# Nanobody variants against a bacteriocin immunity protein

The target is a bacteriocin immunity protein from Lactobacillaceae.

Target sequence: MSTDKDLTVRANAKQYIDDLYNQLIVRKDQSSELRDITDVLLQSYKKMDDVKNPEALVNRLVNYIRSQALKAKIHFPSDQENLVIELETIGQRAGLNGVYMADYSDKSQFYSLLEKIPKR

Starting nanobody, numbered sequentially like the target: QVQLVESGGGMVQPGGSLRLSCAASGFTSNNGLMSWVRRAPGKGPEWVSDIGYTGRLIWYADSVKGRFTISRDNAKNTLYLQMNSLKPEDTALYYCARAESVGGGMELHWGQGTQVTVSS

Modelled complex:
């Protein structure tokens, strides 16, 4: 059941996602992995008000970001790293609720069957 | 290797105060969300409060808002709970919990708890 706490969690997550997205899209070093990260940030933003468990969505989002950054050796300067850390905090609450991820590198987990997944 | 050790529990009268501590050791990262959870006699676990790594994101259960204050000292790897205006219903075994991200998943670690008893 949604509570005032759930609404605050969704609002905080959306603010951090928006801030991170806007910082990433203007980076000069646009790799396919960085663009995949920004696609997933945007998709997570769009779904944040509709998902049943916002902390679980954020947990999957952060694990995806870290996986892609490792793959492409993407460095996050402190401003961007701090935003990822705050999202990580929100996502870690899903662990206290007993949720875990099966495949943290799969971009498709962020899209419904009817949505097109941007190819990068 | 990983260890969470709570302390600071005891007996107090209604209206009294206690400060709980939780010493963390053996963790590979400092980014873990830390939590207080309590278990009253004959009841299941009740979440009390969460604090993120930076201390910027903090959450409280409605039953303790305004009376309890969570904090952490990352240099000492120690979590605190300042409990004021204690009530008989706050009587419980108080556990420290920490989320740790490992291998794309998440592990939950718990201490053994510290007893808080509020009675006249």
């Amino acid at each position: 059941m949604s509570t005032d706490k759930d609404l605050t969690v969704r609002a905080n997550a959306k603010q951090y996602i928006d801030d991170l997205y806007n910082q990433l899209i203007v980076r000069k070093d646009q790799s396919s992995e960085l663009r995949d990260i920004t696609d997933v940030l945007l998709q997570s933003y769009k779904k944040m008000d509709d998902v049943k468990n916002p902390e679980a969505l954020v947990n999957r989002l952060v694990n995806y970001i870290r996986s892609q950054a490792l793959k492409a050796k993407i460095h996050f300067p402190s401003d961007q790293e701090n935003l990822v850390i705050e999202l990580e905090t929100i996502g870690q609450r899903a662990g206290l609720n007993g949720v875990y991820m099966a495949d943290y590198s799969d971009k498709s987990q962020f899209y419904s069957l009817l949505e097109k997944i941007p190819k990068r | 290797q990983v260890q969470l050790v709570e302390s600071g529990g005891g007996m107090v009268q209604p209206g009294g105060s206690l400060r709980l501590s939780c010493a963390a050791s053996g963790f590979t990262s400092n980014n873990g969300l830390m939590s207080w959870v309590r278990r009253a006699p004959g009841k299941g676990p009740e979440w009390v409060s969460d604090i993120g790594y930076t201390g910027r994101l903090i959450w409280y259960a409605d039953s303790v808002k305004g009376r309890f204050t969570i904090s952490r000292d990352n240099a000492k790897n120690t979590l605190y709970l300042q409990m004021n205006s204690l009530k008989p219903e706050d009587t419980a075994l108080y556990y420290c919990a920490r989320a740790e991200s490992v291998g794309g998943g998440m592990e939950l670690h718990w201490g053994q708890g510290t007893q808080v008893t509020v009675s006249s």

Every structure and outcome here comes from a computer prediction, and none from a laboratory measurement.

## CDR2 and the target's charged residues

Problem 1. In the binder's CDR2, Asp50 forms a salt bridge with target Arg93. What does D50W do?

Solution. By the model, the variant is far less likely to bind than the start, which remains the running best. No reliable pose emerges. Tryptophan removes the charge that pairs with Arg93 and adds much bulk, and either could be responsible.

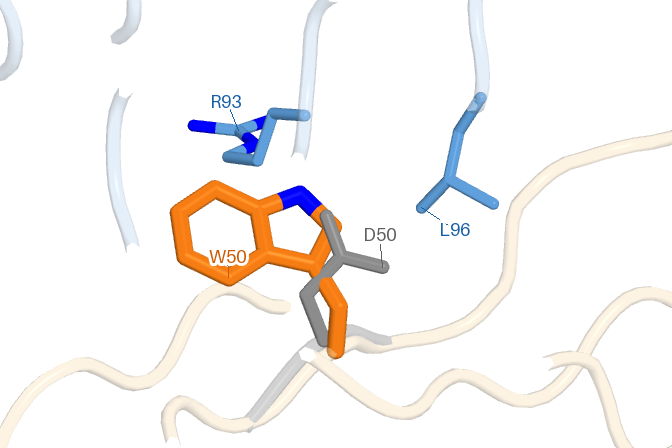
D50W laid onto the earlier pose, with the old side chain gray, the new one orange, and target Arg93 and Leu96 blue. The close-ups each come from a single predicted structure, whose polar contacts are dashed; the text follows the consensus of the predictions, so the two can differ.

Problem 2. Arg56 in CDR2 lies against target Glu86 and forms a salt bridge with it, while Gly104 in CDR3 grazes target Asn63 and Tyr104. How do R56I and G104N fare together?

Solution. The model finds this design more likely to bind, and it becomes the running best. Ile56 still rests on Glu86, so that salt bridge appears dispensable. Asn104 settles against target Tyr104 and hydrogen-bonds to it through its own backbone, while binder Asn31 loses a backbone hydrogen bond to target Gln92. Either edit could supply the gain.

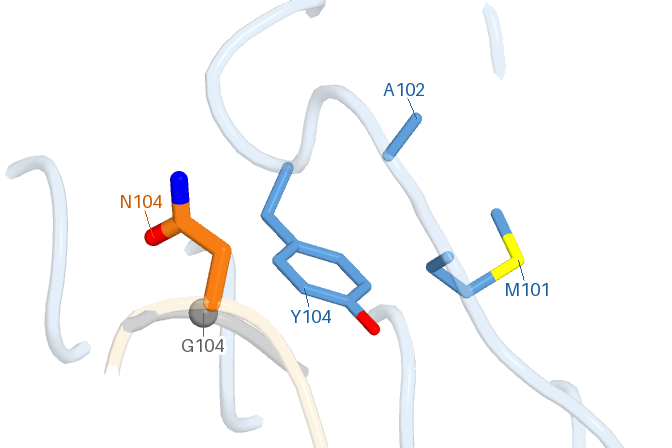
G104N beside target Met101, Ala102 and Tyr104.

## The CDRs along the target's helix and adjoining loop

Problem 3. Ser35 in CDR1 only brushes target Leu96, as Gly105 in CDR3 does target Tyr104. What follows from S35W with G105I?

Solution. Binding becomes far less likely in the model. Trp35 does lean on Leu96, but the nanobody shifts, binder Leu108 loses that same leucine, and Ile105 finds no lasting partner. The original pose probably cannot accommodate one or both larger side chains.

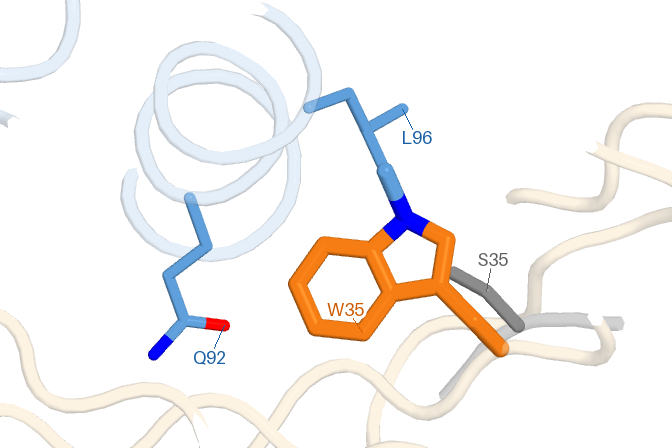
S35W with target Gln92 and Leu96.

Problem 4. Leu57 in CDR2 nestles among target Tyr16, Thr89 and Ile90, and binder Asn104 holds target Tyr104 by packing and a backbone hydrogen bond. What happens with L57Y and N104W?

Solution. The pair is predicted to be far less likely to bind than the running best. The model cannot place it with confidence. Large aromatic rings may crowd sites that already fit, though the blame cannot be divided between them.

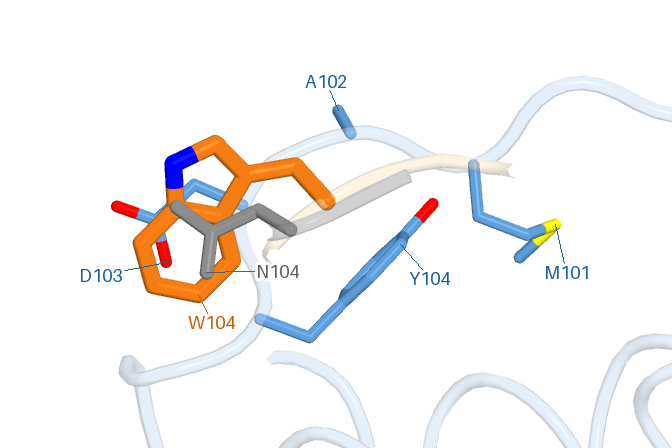
N104W near target Met101, Ala102, Asp103 and Tyr104.

Problem 5. Thr54 in CDR2 sits against target Glu86 and hydrogen-bonds to it. What is the effect of T54N alone?

Solution. This edit leaves the design far less likely to bind, by the model, with no dependable pose. Asparagine can also donate hydrogen bonds, so polarity alone seems insufficient. Threonine's branched shape and shorter reach probably put its hydroxyl just where Glu86 can use it.

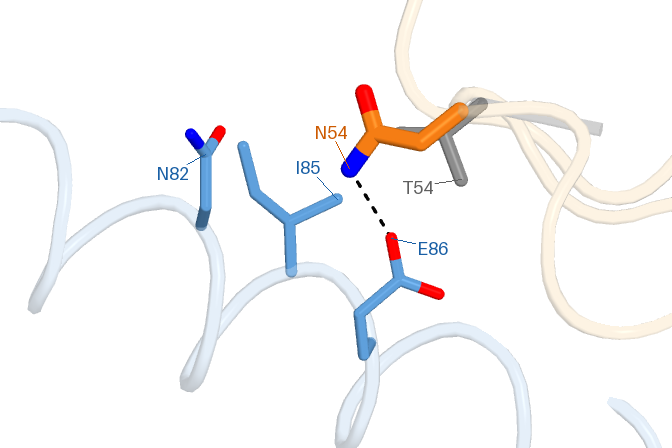
T54N with target Asn82, Ile85 and Glu86.

Problem 6. Leu33 in CDR1 lies across target Gln92, Arg93 and Leu96, with its backbone hydrogen-bonded to Gln92. Gly52 in CDR2 scarcely meets target Thr89. How does L33I with G52S compare?

Solution. The model rates it far less likely to bind and leaves its placement uncertain. Isoleucine branches closer to the backbone than leucine, and serine needs room that glycine does not. Either might disturb a close fit against the helix.

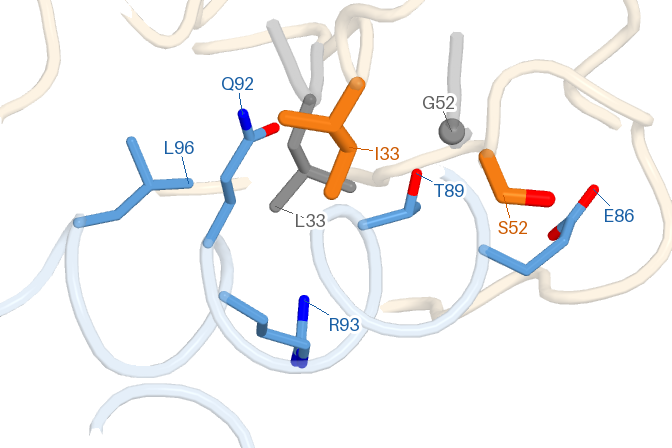
L33I and G52S facing target Glu86, Thr89, Gln92, Arg93 and Leu96.

Problem 7. In CDR2, Tyr53 skims target Ile85 and Thr89, while Leu57 contacts target Tyr16, Thr89 and Ile90. What comes of Y53N plus L57Q?

Solution. Predicted binding is far less likely, and no trustworthy pose results. A polar amide plausibly suits the largely nonpolar patch around position 57 poorly, although Y53N may contribute too.

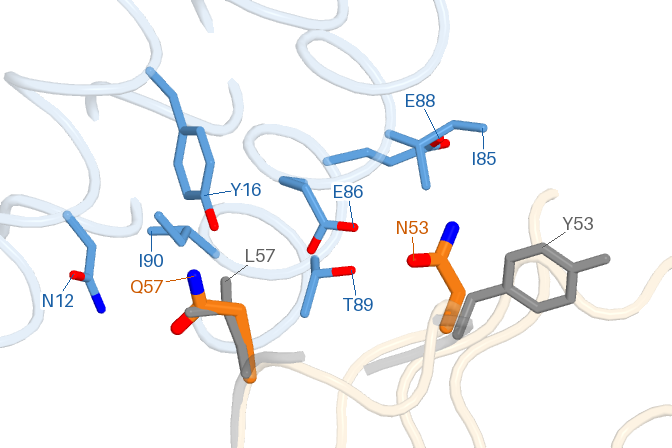
L57Q and Y53N laid onto the earlier pose, near target Tyr16, Ile85, Thr89 and Ile90.

Problem 8. Gly32 in CDR1 makes only faint contact with target Gln92, as does Gly52 in CDR2 with target Thr89. What do G32H and G52I do?

Solution. Together they make the nanobody far less likely to bind, according to the model, which settles on no pose. These glycines may allow a close approach or a loop shape that larger residues prevent.

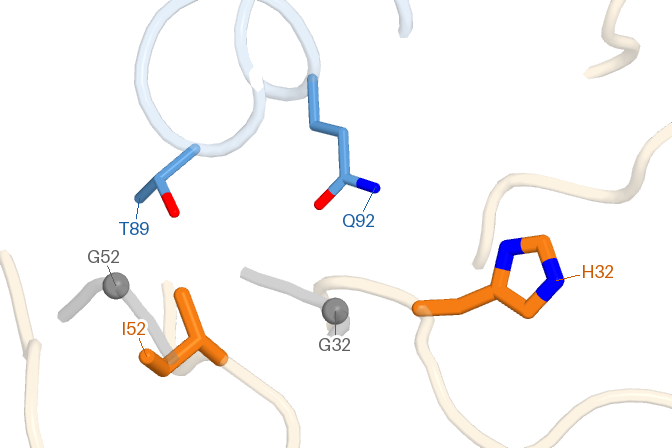
G32H and G52I with target Thr89 and Gln92.

Problem 9. Binder Thr54 hydrogen-bonds to target Glu86, and binder Leu57 rests on target Tyr16, Thr89 and Ile90. How does T54N fare alongside L57I?

Solution. Compared with the running best, it is far less likely to bind in the model, and its pose is unresolved. T54N alone has that effect in round 5, so this round says little about isoleucine at position 57.

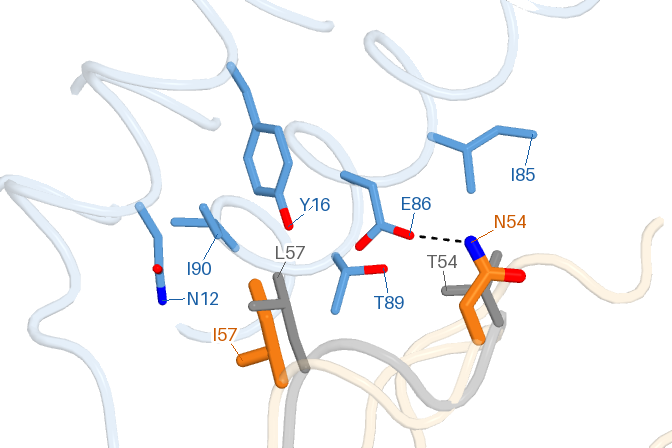
L57I and T54N near target Tyr16, Glu86, Thr89 and Ile90.

## Around target Gln92, Arg93 and Leu96

Problem 10. Leu108 in CDR3 leans on target Leu96. What changes with L108T?

Solution. By the model, the design is about as likely to bind as before, so the edit is not kept. Thr108 still touches Leu96 and adds a hydrogen bond to the backbone of target Gly95. That bond may offset the smaller nonpolar surface.

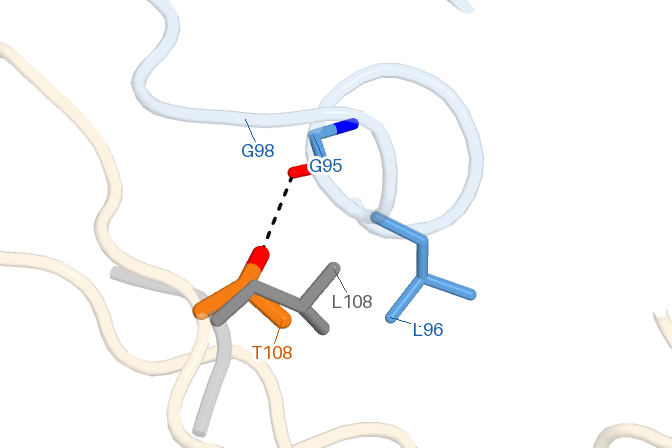
L108T beside target Gly95, Leu96 and Gly98.

Problem 11. Binder Asp50 pairs with target Arg93, and binder Leu57 covers target Tyr16, Thr89 and Ile90. What is the result of D50I with L57K?

Solution. The variant comes out far less likely to bind, with no credible modelled pose. Isoleucine cannot form the salt bridge, and lysine brings charge to a mostly nonpolar patch. Neither edit is isolated, but the result agrees with round 1, which also removes the aspartate.

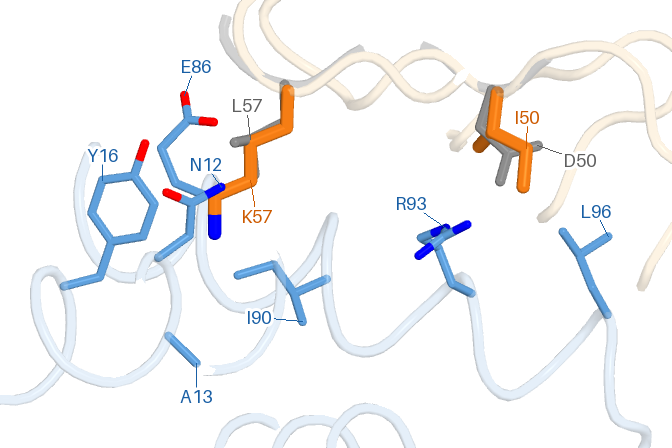
L57K and D50I laid onto the earlier pose, near target Tyr16, Glu86, Ile90 and Arg93.

Problem 12. Binder Leu33 spans target Gln92, Arg93 and Leu96, and its backbone bonds to Gln92. What does L33S do on its own?

Solution. The computed likelihood of binding falls steeply, and the nanobody has no assured position. Serine has the same backbone groups but little nonpolar surface, which suggests that the leucine side chain's fit is what matters.

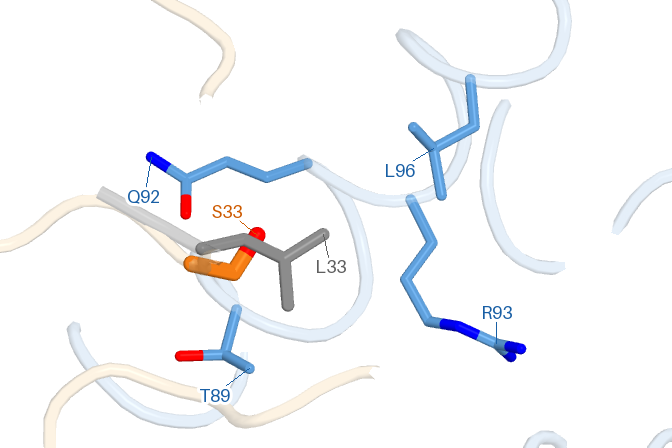
L33S laid onto the earlier pose, with target Thr89, Gln92, Arg93 and Leu96.

Problem 13. Ala99 in the binder's CDR3 touches target Gln92. How does A99V fare?

Solution. The design is more likely to bind, by the model, and A99V joins R56I and G104N in the running best. The valine reaches target Gly95 and Leu96 as well as Gln92, and binder Met106 gains contact with target Asn59 and Ala94. The added methyl groups probably fill a gap and help seat CDR3.

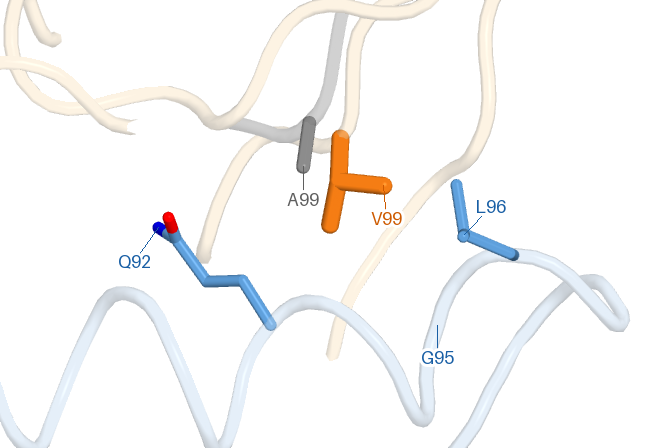
A99V against target Gln92, Gly95 and Leu96.

## CDR3 and the edges of the interface

Problem 14. The backbone of binder Asn104 bonds to target Tyr104, and binder Leu108 meets target Leu96. What follows from N104G with L108F?

Solution. The model judges this pair less likely to bind than the new running best. Gly104 keeps the backbone bond, and Phe108 contacts target Gly95 and Leu96. However, binder Leu33, Leu57 and Val99 lose touch with target Leu96, Glu86 and Gly95, respectively. The ring may displace its neighbours, or glycine may loosen the loop.

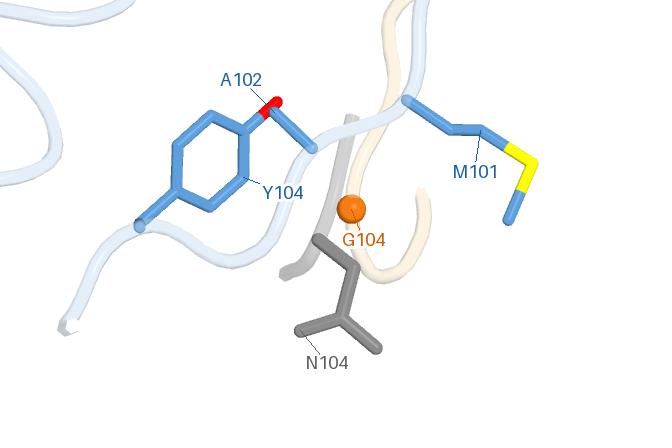
N104G near target Met101, Ala102 and Tyr104.

Problem 15. Binder Leu108 still rests on target Leu96. What does L108T do now that A99V is present?

Solution. The predicted chance of binding hardly moves, and the running best keeps its leucine. Thr108 trades packing against Leu96 for a hydrogen bond to the backbone of target Gly95, while binder Trp59 picks up target Val9. The exchange seems roughly even.

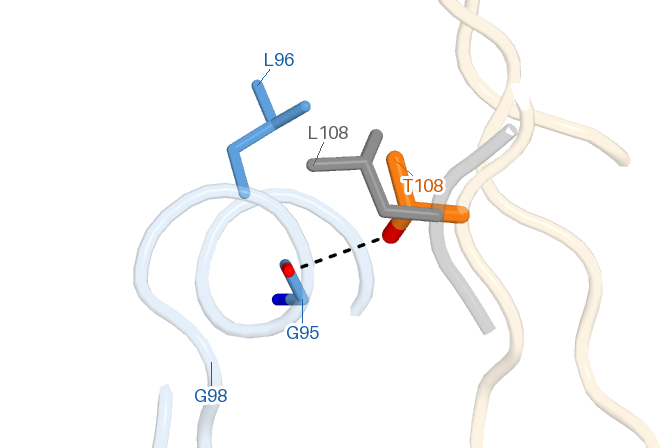
L108T with target Gly95, Leu96 and Gly98.

Problem 16. Ser35 in CDR1 lightly touches target Leu96, and Gly103 in CDR3 just reaches target Tyr104. What happens with S35Y and G103M?

Solution. The nanobody becomes far less likely to bind in the model. Its pose moves, leaving Tyr35 grazing target Ala11 and Met103 without a steady contact. Binder Leu33, Leu57 and Val99 lose the same contacts as in round 14. As in round 3, an aromatic at position 35 accompanies a shift, which suggests limited room, though both rounds include a second edit.

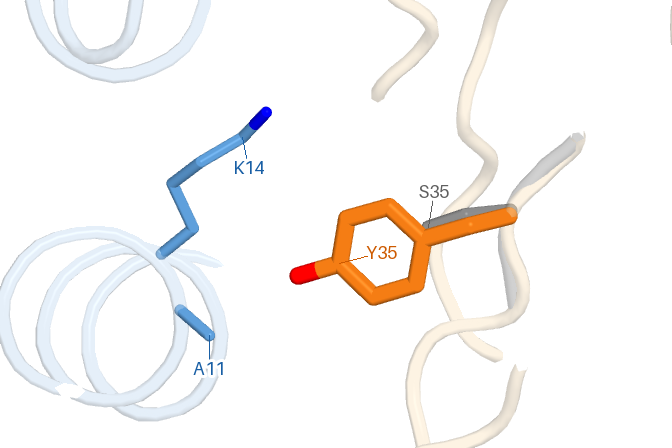
S35Y near target Ala11 and Lys14, with the old binder laid onto the new pose.

Problem 17. Gly32 in CDR1 brushes target Gln92, and Ser101 in CDR3 has marginal contact with target Glu88 and Gln92. How do G32L and S101A compare with the running best?

Solution. They make binding far less likely, by the model. Leu32 still hardly reaches Gln92, Ala101 has no stable partner, and binder Val99 loses its contact with Gln92. These small changes do not fully explain so large a drop, though altered loop shape or the missing hydroxyl may matter.

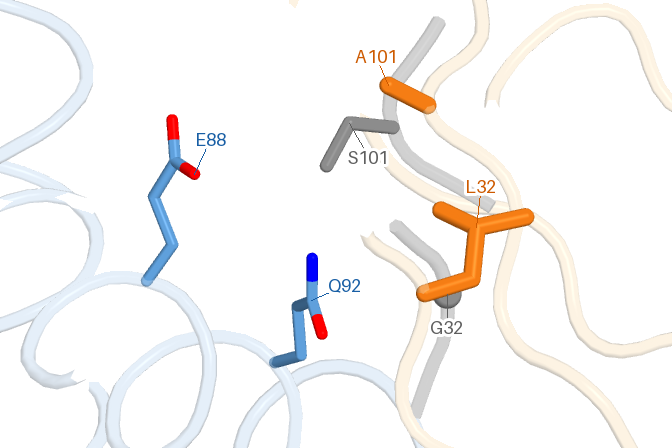
G32L and S101A with target Glu88 and Gln92.

Problem 18. Tyr53 in CDR2 skims target Ile85 and Thr89, and Gly105 in CDR3 skirts target Tyr100, Met101 and Tyr104. What comes of Y53S plus G105K?

Solution. The model finds the variant about equally likely to bind, and neither edit is carried forward. Ser53 keeps the same light contacts, while Lys105 lies along target Val99 and Met101. Both positions may tolerate these residues, or a gain and a loss may cancel.

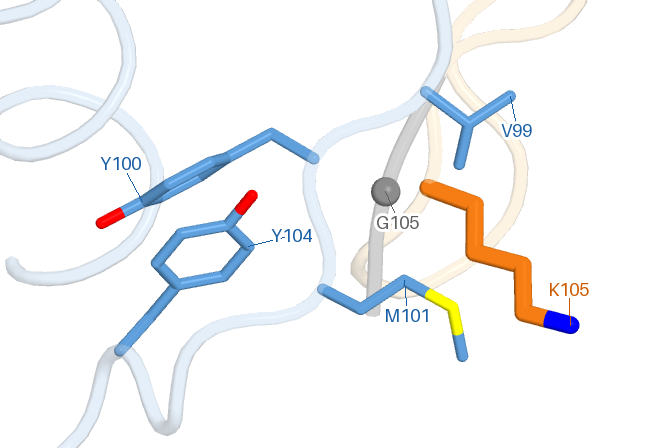
G105K beside target Val99, Tyr100, Met101 and Tyr104.

Problem 19. In CDR3, Met106 sits among target Asn59, Gln92, Ala94 and Gly95, and Leu108 touches target Leu96. What do M106L and L108T do together?

Solution. This design is predicted to be more likely to bind and becomes the running best. Leu106 keeps methionine's partners and adds target Tyr100, through both packing and a hydrogen bond between backbones. Thr108 bonds to the backbone of Gly95. Binder Trp59 gains target Val9 and binder Ser101 bonds to target Glu88, while binder Asn104 loses its bond to target Tyr104. Since L108T alone changes little in round 15, M106L probably drives the gain, alone or with Thr108, perhaps because the shorter leucine lets the backbones approach.

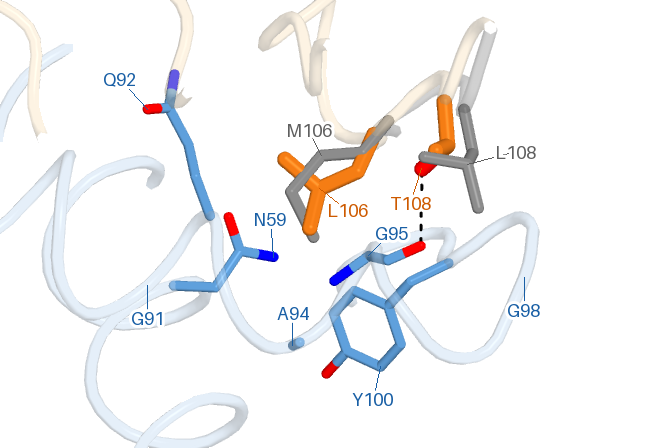
M106L and L108T among target Asn59, Gln92, Ala94, Gly95 and Tyr100.

## The whole interface

The best design in the series carries R56I, A99V, G104N, M106L and L108T. By the model, it is far more likely to bind than the start, and its interface is predicted with confidence.

Final sequence: QVQLVESGGGMVQPGGSLRLSCAASGFTSNNGLMSWVRRAPGKGPEWVSDIGYTGILIWYADSVKGRFTISRDNAKNTLYLQMNSLKPEDTALYYCARVESVGNGLETHWGQGTQVTVSS

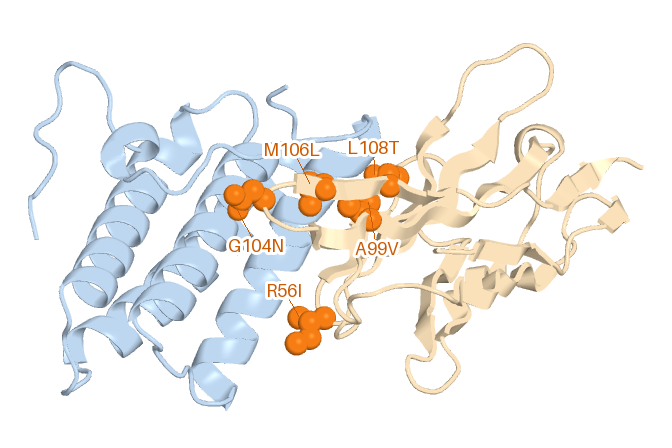
The final complex, with the target pale blue, the binder pale orange and side chains that differ from the start as orange spheres.

The predictions favor a close fit along the target helix that runs through Glu86 to Leu96. In CDR2, that means acidic Asp50 opposite target Arg93, the hydroxyl of Thr54 at target Glu86, and nonpolar Leu57 and Trp59 over target Thr89 and Ile90. Binder position 56 needs no positive charge. In CDR1, Leu33 covers target Gln92, Arg93 and Leu96.

In CDR3, they favor modest aliphatic side chains: valine at 99 against target Gly95 and Leu96, and leucine at 106 beside target Ala94 and Tyr100. Binder Ser101, Asn104 and Thr108 supply hydrogen bonds, although leucine and threonine at 108 fare alike when compared directly.

The predictions disfavor removing the binder's charge at 50, or placing asparagine at 54 or serine at 33. On the less certain evidence of paired edits, they also argue against replacing Leu57, enlarging Gly32 or Gly52, and putting an aromatic ring at 35.